The target is a replication-relaxation family protein from Streptomyces.

Target sequence: MPTRTSEVRLFELDNGTMSQARLAKEVWDYERYAGHRVWEGARGTIGETYPFWQRHRYTRSKTFPWLHVVLAGKAEHLLDNRLEALTAAVRGITIAVWANNLPRLMRGEPWYEMGVDDPDRRRARYPEAVGR

Starting minibinder sequence: DDAPGLRVTPTVERRIDANGEEKVVLEATVERDGVPVPVNPDNPDRVILQFPADTVVKGARAIASPDGDIFLHIIVADENGDNPRVLPLPLN

A model of the two together, with the target as the first chain:
């Protein structure tokens, strides 16, 4: 029975209940988790390290699953402010993080890549990054 | 309302992962004319969407854009199950 690979996508949905600091911390917690490595080797040897997530949780994934952050539960202009603040707070993140507010997503607007130093986030790259 | 020739087979269930964390998991296969649609260059046979435990996921359907791009529309609702809304996820 061949079930060789799976595409895992991770989601965080905020319905307006998290502080901006808490939201940013959740995203950085994913970065910390992605970087966690486990040592394997016999006692007294150098051994090797492996990503914990790949060995123990997303064992059929070649890269750390993309994280999607959906902002909802407030008026759209407030959600736009929160999206801008999140972009700044996760600057330098290395895992793939995509975000937008739910009203924009429902209108068909693209996901925005988080953490990049790009003042015009309208240049969404989600489809181009999915696995060329 | 799947697009002509598209079919999605979704399941939604709660799972506890290896760390004891509860998640809402949507697993889906998407087919075009009976053939699985690849969602990355490794051609996986399904997509797995993992949401926080307080997420209400009603289901999913497949939509094609005029350009032929395929989207998975995930139906999410308020925490009491009201006001279903669409979360679009591009697959190609």
């Amino acid at each position: 029975m061949p079930t060789r690979t799976s595409e895992v996508r991770l989601f965080e949905l905020d319905n307006g209940t998290m502080s901006q600091a808490r939201l940013a911390k959740e995203v950085w917690d994913y970065e910390r988790y992605a970087g966690h490595r486990v040592w394997e080797g016999a006692r007294g040897t150098i051994g090797e390290t492996y990503p914990f997530w790949q060995r123990h949780r997303y064992t059929r994934s070649k890269t750390f699953p993309w994280l999607h952050v959906v902002l909802a539960g407030k008026a759209e202009h407030l959600l736009d402010n929160r999206l801008e603040a999140l972009t700044a707070a996760v600057r330098g993140i290395t895992i793939a993080v995509w975000a937008n507010n739910l009203p924009r997503l429902m209108r068909g607007e693209p996901w925005y890549e988080m953490g990049v130093d790009d003042p015009d986030r309208r240049r969404a790259r989600y489809p181009e990054a999915v696995g060329r | 309302d799947d697009a002509p020739g598209l079919r999605v087979t979704p399941t939604v269930e709660r799972r506890i992962d290896a760390n004891g964390e509860e998640k809402v998991v949507l697993e889906a296969t998407v087919e075009r004319d009976g053939v699985p649609v690849p969602v990355n260059p490794d051609n996986p046979d399904r997509v797995i969407l993992q949401f926080p435990a307080d997420t209400v996921v009603k289901g999913a359907r497949a939509i094609a854009s005029p350009d032929g791009d395929i989207f998975l529309h995930i139906i999410v609702a308020d925490e009491n199950g009201d006001n279903p809304r669409v979360l679009p996820l591009p697959l190609n």

All structures and binding effects described here are computational predictions, not experimental measurements.

## Mutant 1: R46K and R85D

With R46K and R85D, the binder is predicted to bind about as tightly as the starting design. Binder residue 46 lies in a strand that pairs with a target strand, and lysine keeps its backbone hydrogen bond to target Glu7 while losing a close approach to the like-charged target Arg60. In the binder's C-terminal strand, Asp85 rests against the target's helical Leu102 and Met106 just as arginine did, despite the reversed charge. Binder Asn40 loses its hydrogen bond to target Glu7. The starting sequence remains the working design.

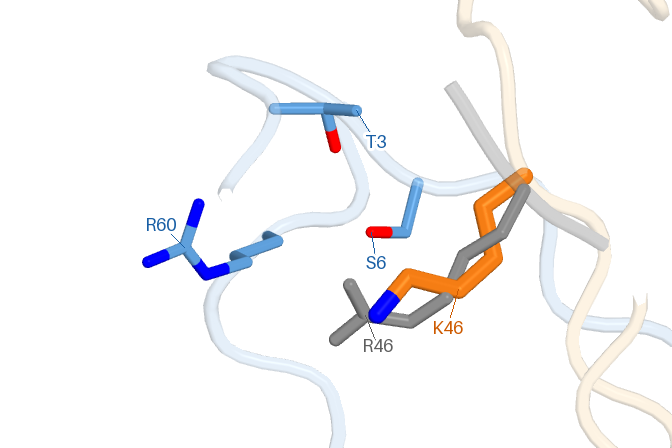
R46K near target Thr3, Ser6 and Arg60, with the old side chain in gray, the new one in orange and target residues in blue. Throughout, dashed lines are the polar contacts of just the one model drawn; a bond that most other predictions lack is treated as absent in the text.

## Mutant 2: A18L and L49I

The combination of A18L and L49I is predicted to bind more weakly. In a binder loop, Ala18 only grazes target His56, whereas the larger leucine lies against target Tyr30 and Tyr33. In the pairing strand, Leu49 touches target Arg9 and Phe11, but isoleucine retains only Phe11. The binder shifts, forming a salt bridge from its Glu21 to target Arg22 while its Pro44 and Ile48 lose contact with target Ser6. The new contacts apparently fail to compensate for disturbing the paired strands. Neither mutation is kept.

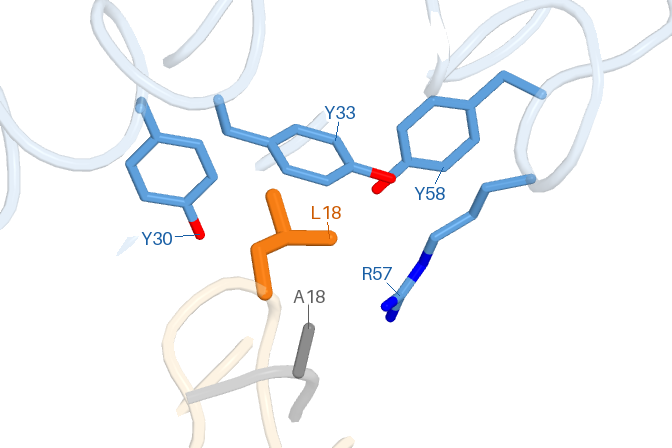
A18L with target Tyr30, Tyr33, Arg57 and Tyr58.

## Mutant 3: R46H and P88A

Much weaker binding is predicted for R46H with P88A. The mutant has no reliable placement on the target, so new contacts cannot be assigned. In the working design, Arg46 pairs through its backbone with target Glu7, and Pro88, in the C-terminal strand, sits against target Leu105. Alanine offers less nonpolar surface and less backbone restraint than proline, but the histidine could also be responsible. Both mutations are dropped.

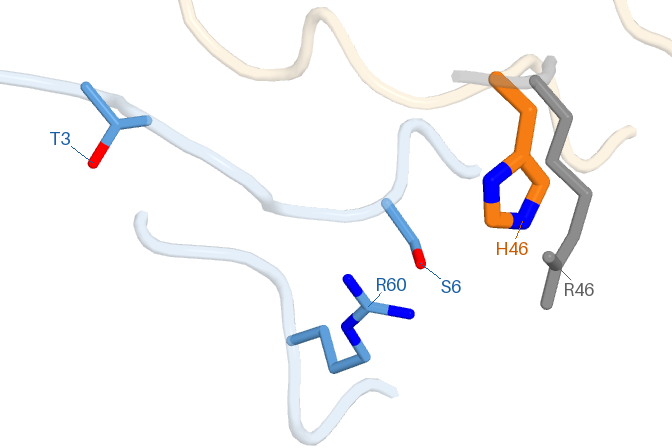
R46H with target Thr3, Ser6 and Arg60.

## Mutant 4: V47M and L49V

V47M and L49V, both in the pairing strand, give a binder predicted to bind more weakly. The mutated positions keep their partners: target Glu7 for residue 47, and target Arg9 and Phe11 for residue 49. Target Trp111 gains a hydrogen bond to the backbone of binder Pro88 but loses contact with binder Leu87. These changes do not clearly explain the result. Mutants 2 and 4 both replace Leu49 with a β-branched residue, which may fit less well, although each carries a second mutation. The working design is unchanged.

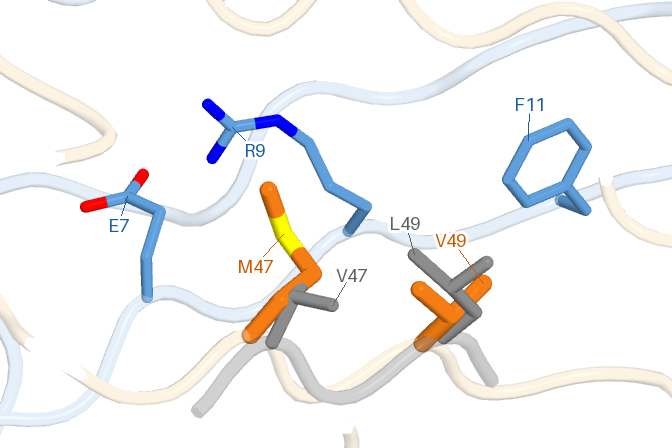
V47M and L49V with target Glu7, Arg9 and Phe11.

## Mutant 5: A18E and N40R

A binder carrying the loop mutations A18E and N40R is predicted to bind more tightly. Glu18 makes only marginal contact with target His56 and Arg57, though its negative charge should suit the arginine. At position 40, the asparagine's hydrogen bond to target Glu7 gives way to a backbone hydrogen bond with target Arg9. Binder Pro41 now packs against target Glu7 and Trp66, while binder Asp42 approaches the like-charged Glu7. A better-seated loop may account for the gain, but the two mutations cannot be credited separately. Both enter the working design.

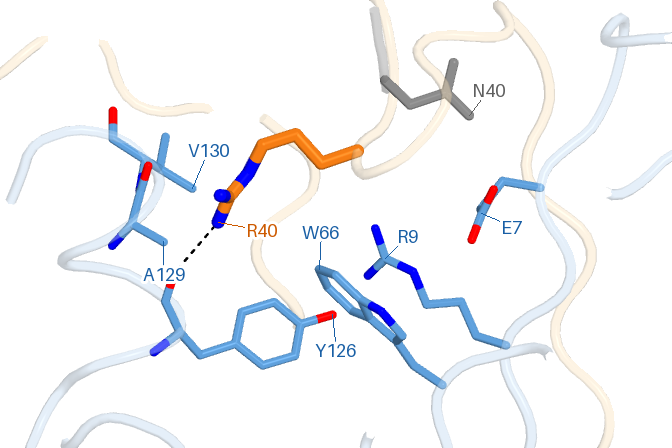
N40R with target Glu7, Arg9, Trp66 and Tyr126.

## Mutant 6: R40P

R40P is predicted to bind much more tightly than the working design. Proline preserves the backbone hydrogen bond to target Arg9 and adds packing against target Trp66, whose aromatic ring is a good partner for a proline ring. The rest of the loop also engages: binder Pro41 reaches target Thr63, and binder Asp42 packs against target Glu7 and forms a backbone hydrogen bond with it. A backbone hydrogen bond from binder Pro90 to target Arg9 is lost. Proline probably holds the loop in a shape that fits this surface, and it also removes a positive charge from beside Arg9. The working design now carries Glu18 and Pro40.

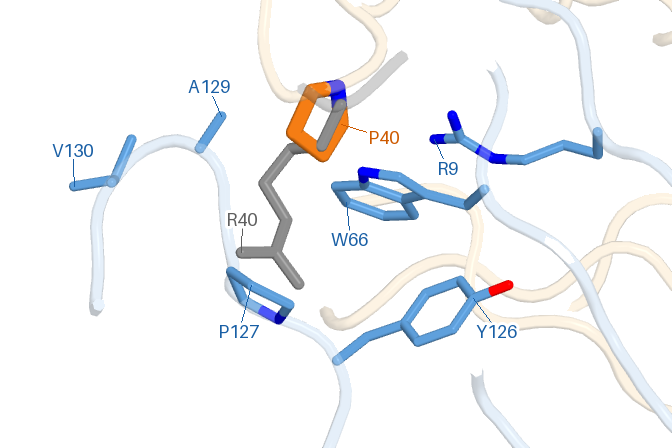
R40P with target Arg9, Trp66, Tyr126 and Pro127.

## Mutant 7: T11D and P90D

Introducing T11D and P90D yields a mutant predicted to bind far more weakly, and its position on the target is uncertain. Binder Thr11, in a strand, has no persistent target contact, whereas Pro90, in the C-terminal strand, lies against target Trp111 and Tyr126. A carboxylate is a poor substitute for a nonpolar ring beside these aromatics. Aspartate also tends to destabilize strands, so T11D may contribute through the binder's own fold. Neither is retained.

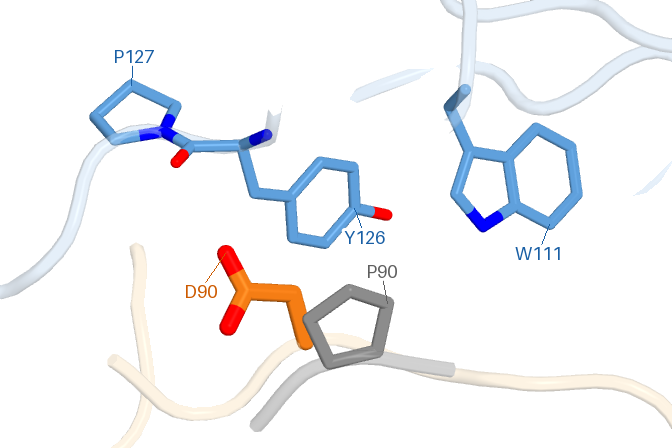
P90D with target Trp111, Tyr126 and Pro127.

## Mutant 8: P90L

P90L alone is also predicted to bind much more weakly. The binder adopts a different pose, in which Leu90 contacts target Arg32 and Gly35 and pairs with the Gly35 backbone, in place of the proline's contacts with target Trp111 and Tyr126. Because leucine is nonpolar too, the position seems to depend on proline's compact shape or restricted backbone, beyond simple hydrophobicity. Pro90 stays.

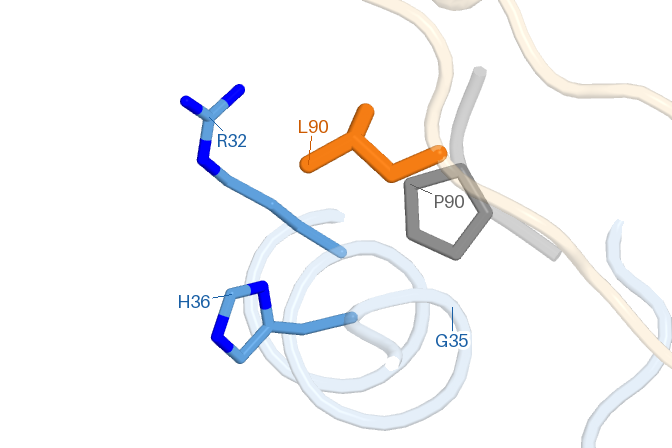
P90L with target Arg32, Gly35 and His36.

## Mutant 9: V86L

For V86L, the prediction is weaker binding. Val86, in the C-terminal strand, scarcely reaches target Met106. Leucine finds target Thr94 instead as the binder shifts, and the neighboring binder Leu87 loses target Phe11 and Trp111. The mutant thus appears to trade central hydrophobic packing for a peripheral contact, and it is set aside.

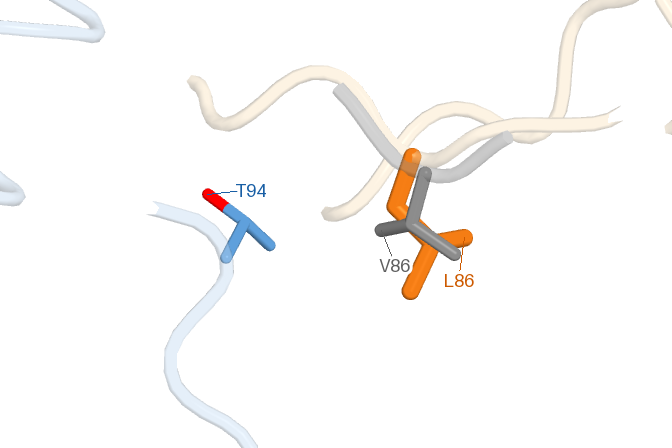
V86L with target Thr94.

## Mutant 10: D45Q

D45Q is predicted to leave binding essentially unchanged. Asp45, in the loop just before the pairing strand, only brushes target Arg4, and glutamine has no lasting target contact. Elsewhere, binder Leu89 loses its packing on target Trp111, and binder Asp69 is no longer close to the like-charged target Glu128. The negative charge at position 45 seems to contribute little. The working design keeps Asp45.

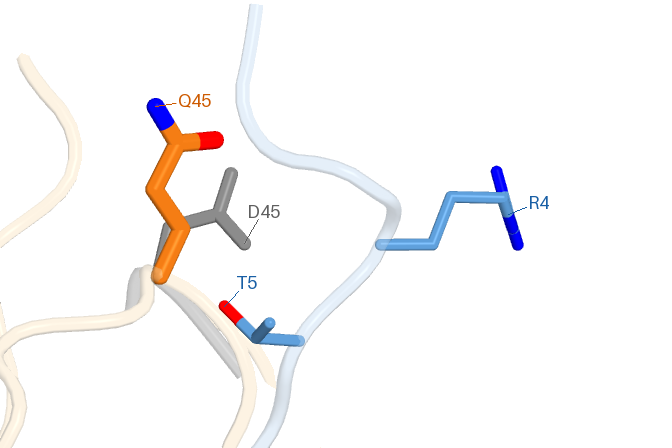
D45Q with target Arg4 and Thr5.

## Mutant 11: P88Y

The P88Y mutant is predicted to bind far more weakly. In the working design, Pro88 packs against target Leu105, and its backbone accepts a hydrogen bond from target Trp111. With tyrosine, no dependable binding mode emerges. The much weaker predicted binding of mutant 3, which includes the small alanine here, suggests that lost proline geometry may matter as well as added bulk. Pro88 is retained.

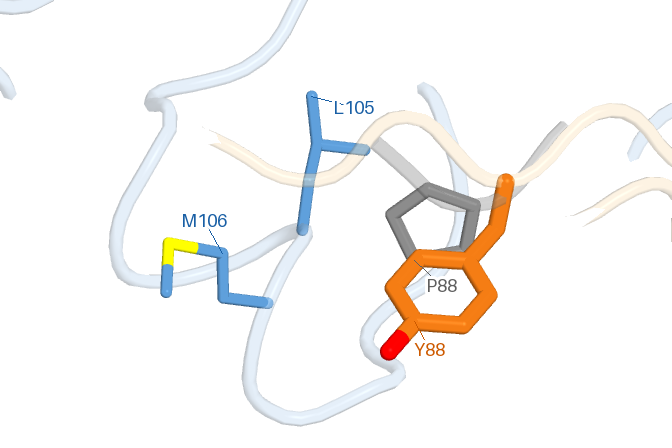
P88Y with target Leu105 and Met106.

## Mutant 12: F51V and L87Y

Together, F51V and L87Y are predicted to bind much more weakly. Phe51, at the end of the pairing strand, and Leu87, in the C-terminal strand, both pack against target Phe11, and Leu87 also reaches target Val70 and Trp111. The mutant takes up another pose in which neither new residue holds a target contact. Shrinking one side chain and enlarging the other probably disrupts this shared hydrophobic cluster. The pair is not carried forward.

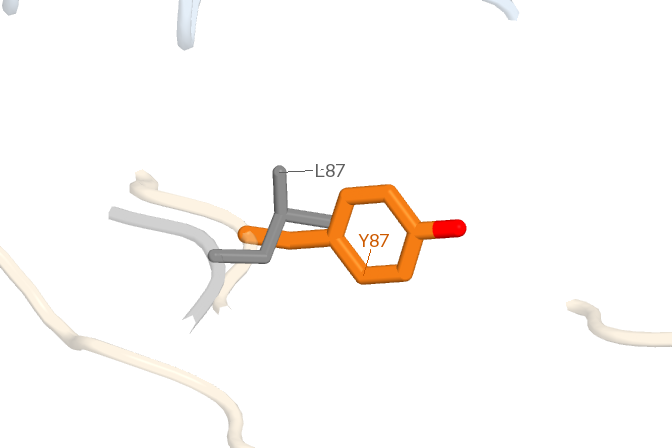
L87Y, with no target residue near enough to be drawn.

## Mutant 13: V86Q

With V86Q, predicted binding stays about the same. Glutamine, like valine, makes only glancing contact with target Met106. The position evidently accepts a longer, polar side chain, so size alone is unlikely to explain the effect of leucine, which may instead favor the shifted pose through its nonpolar contact. Val86 remains in the working design.

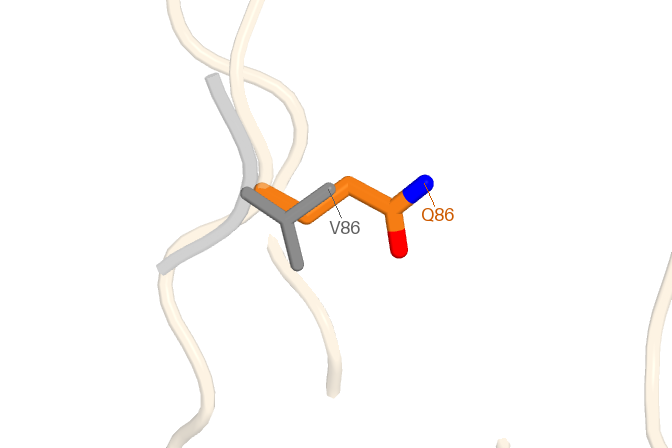
V86Q, with no target residue within drawing range.

## Mutant 14: D17G and P40I

Binding is predicted to be far weaker with D17G and P40I. Glycine removes the salt bridge between Asp17, in a binder strand, and target Arg57. Ile40 keeps the backbone hydrogen bond to target Arg9 but not the packing on target Trp66, and the contacts that binder Pro41 and Asp42 gained in mutant 6 disappear. New interactions, from binder Glu18 to target Tyr33 and Tyr58 and from binder Lys23 to target Glu12, do not appear to compensate. The loop changes support a shaping role for Pro40, although the lost salt bridge may matter too. Both mutations are discarded.

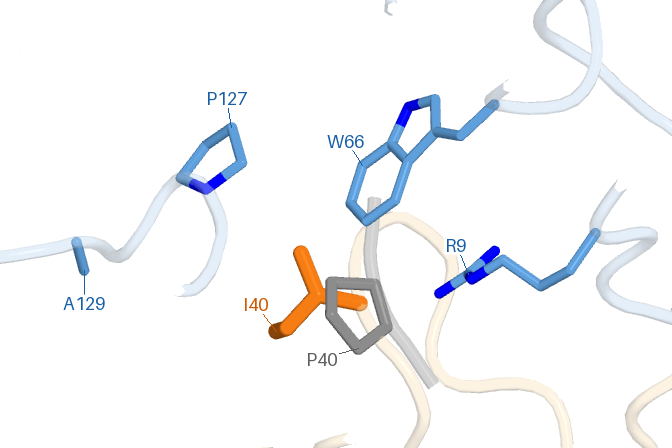
P40I with target Arg9, Trp66, Pro127 and Ala129.

## Mutant 15: R46K

On its own, R46K is predicted to bind about as tightly as the working design. Lysine reproduces the arginine's packing on target Ser6 and its backbone hydrogen bond with target Glu7, while binder Asp69 moves away from target Glu128. As in mutant 1, either long, basic side chain appears adequate. The working design keeps Arg46.

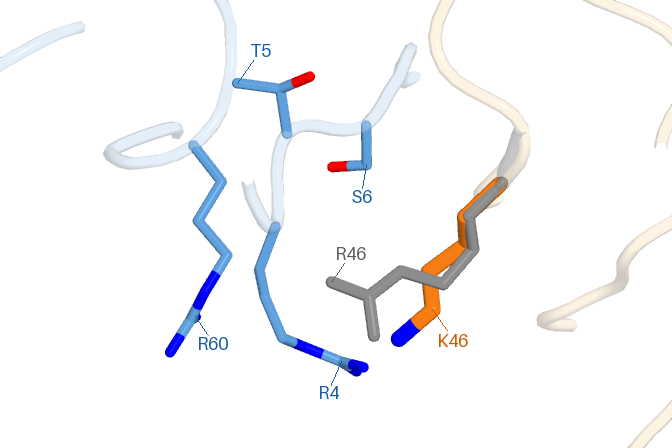
R46K with target Arg4, Thr5, Ser6 and Arg60.

## Mutant 16: L87Y

As a single mutation, L87Y is predicted to bind much more weakly. Leucine nestles among target Phe11, Val70 and Trp111, whereas tyrosine merely skims target Arg37 in a different pose. The larger ring and its hydroxyl probably do not fit the nonpolar site. L87Y could therefore explain mutant 12 by itself, leaving the effect of F51V unresolved. Leu87 is kept.

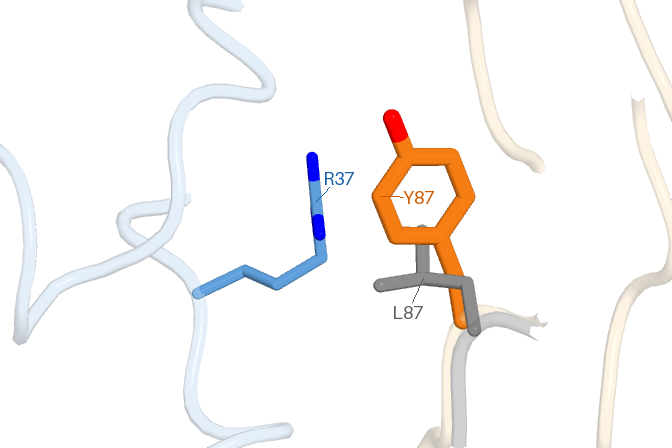
L87Y with target Arg37.

## Final design and target preferences

The best design is mutant 6, which differs from the start by A18E and N40P. It is predicted to bind much more tightly than the starting design, with a confidently modelled interface.

Final sequence: DDAPGLRVTPTVERRIDENGEEKVVLEATVERDGVPVPVPPDNPDRVILQFPADTVVKGARAIASPDGDIFLHIIVADENGDNPRVLPLPLN

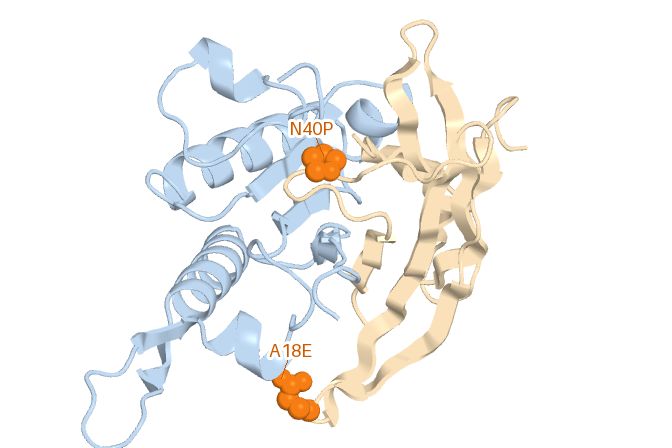
The final complex, with the target in pale blue, the binder in pale orange and the side chains that differ from the start as orange spheres.

The predictions favor a binder that pairs with the target's exposed strand, using the backbones of binder residues 46, 48 and 50 to hydrogen-bond with target Glu7, Arg9 and Phe11. Arginine or lysine serves at position 46. Nonpolar Leu49 and Phe51 cover target Phe11, and β-branched replacements at 49 are best treated with caution, though they were only tried alongside other mutations.

The C-terminal strand supplies further hydrophobic packing. The models favor leucine at binder position 87, among target Phe11, Val70 and Trp111, and prolines at 88 and 90, against target Leu105, Trp111 and Tyr126, with Leu89 packing between them. Tyrosine at 87 or 88 and leucine at 90 are strongly disfavored. Positions 45, 85 and 86 appear more tolerant of polar changes, although leucine at 86 displaces the binder.

The clearest predicted gain comes from proline at binder position 40, which packs on target Trp66 and appears to seat Pro41 and Asp42 against target Glu7 and Thr63. Acidic residues at binder positions 17 and 18 form salt bridges with target Arg57 in the final model, though neither was tested alone. Throughout, the predictions disfavor new peripheral contacts that come at the expense of the paired strands or the hydrophobic cluster around target Phe11 and Trp111.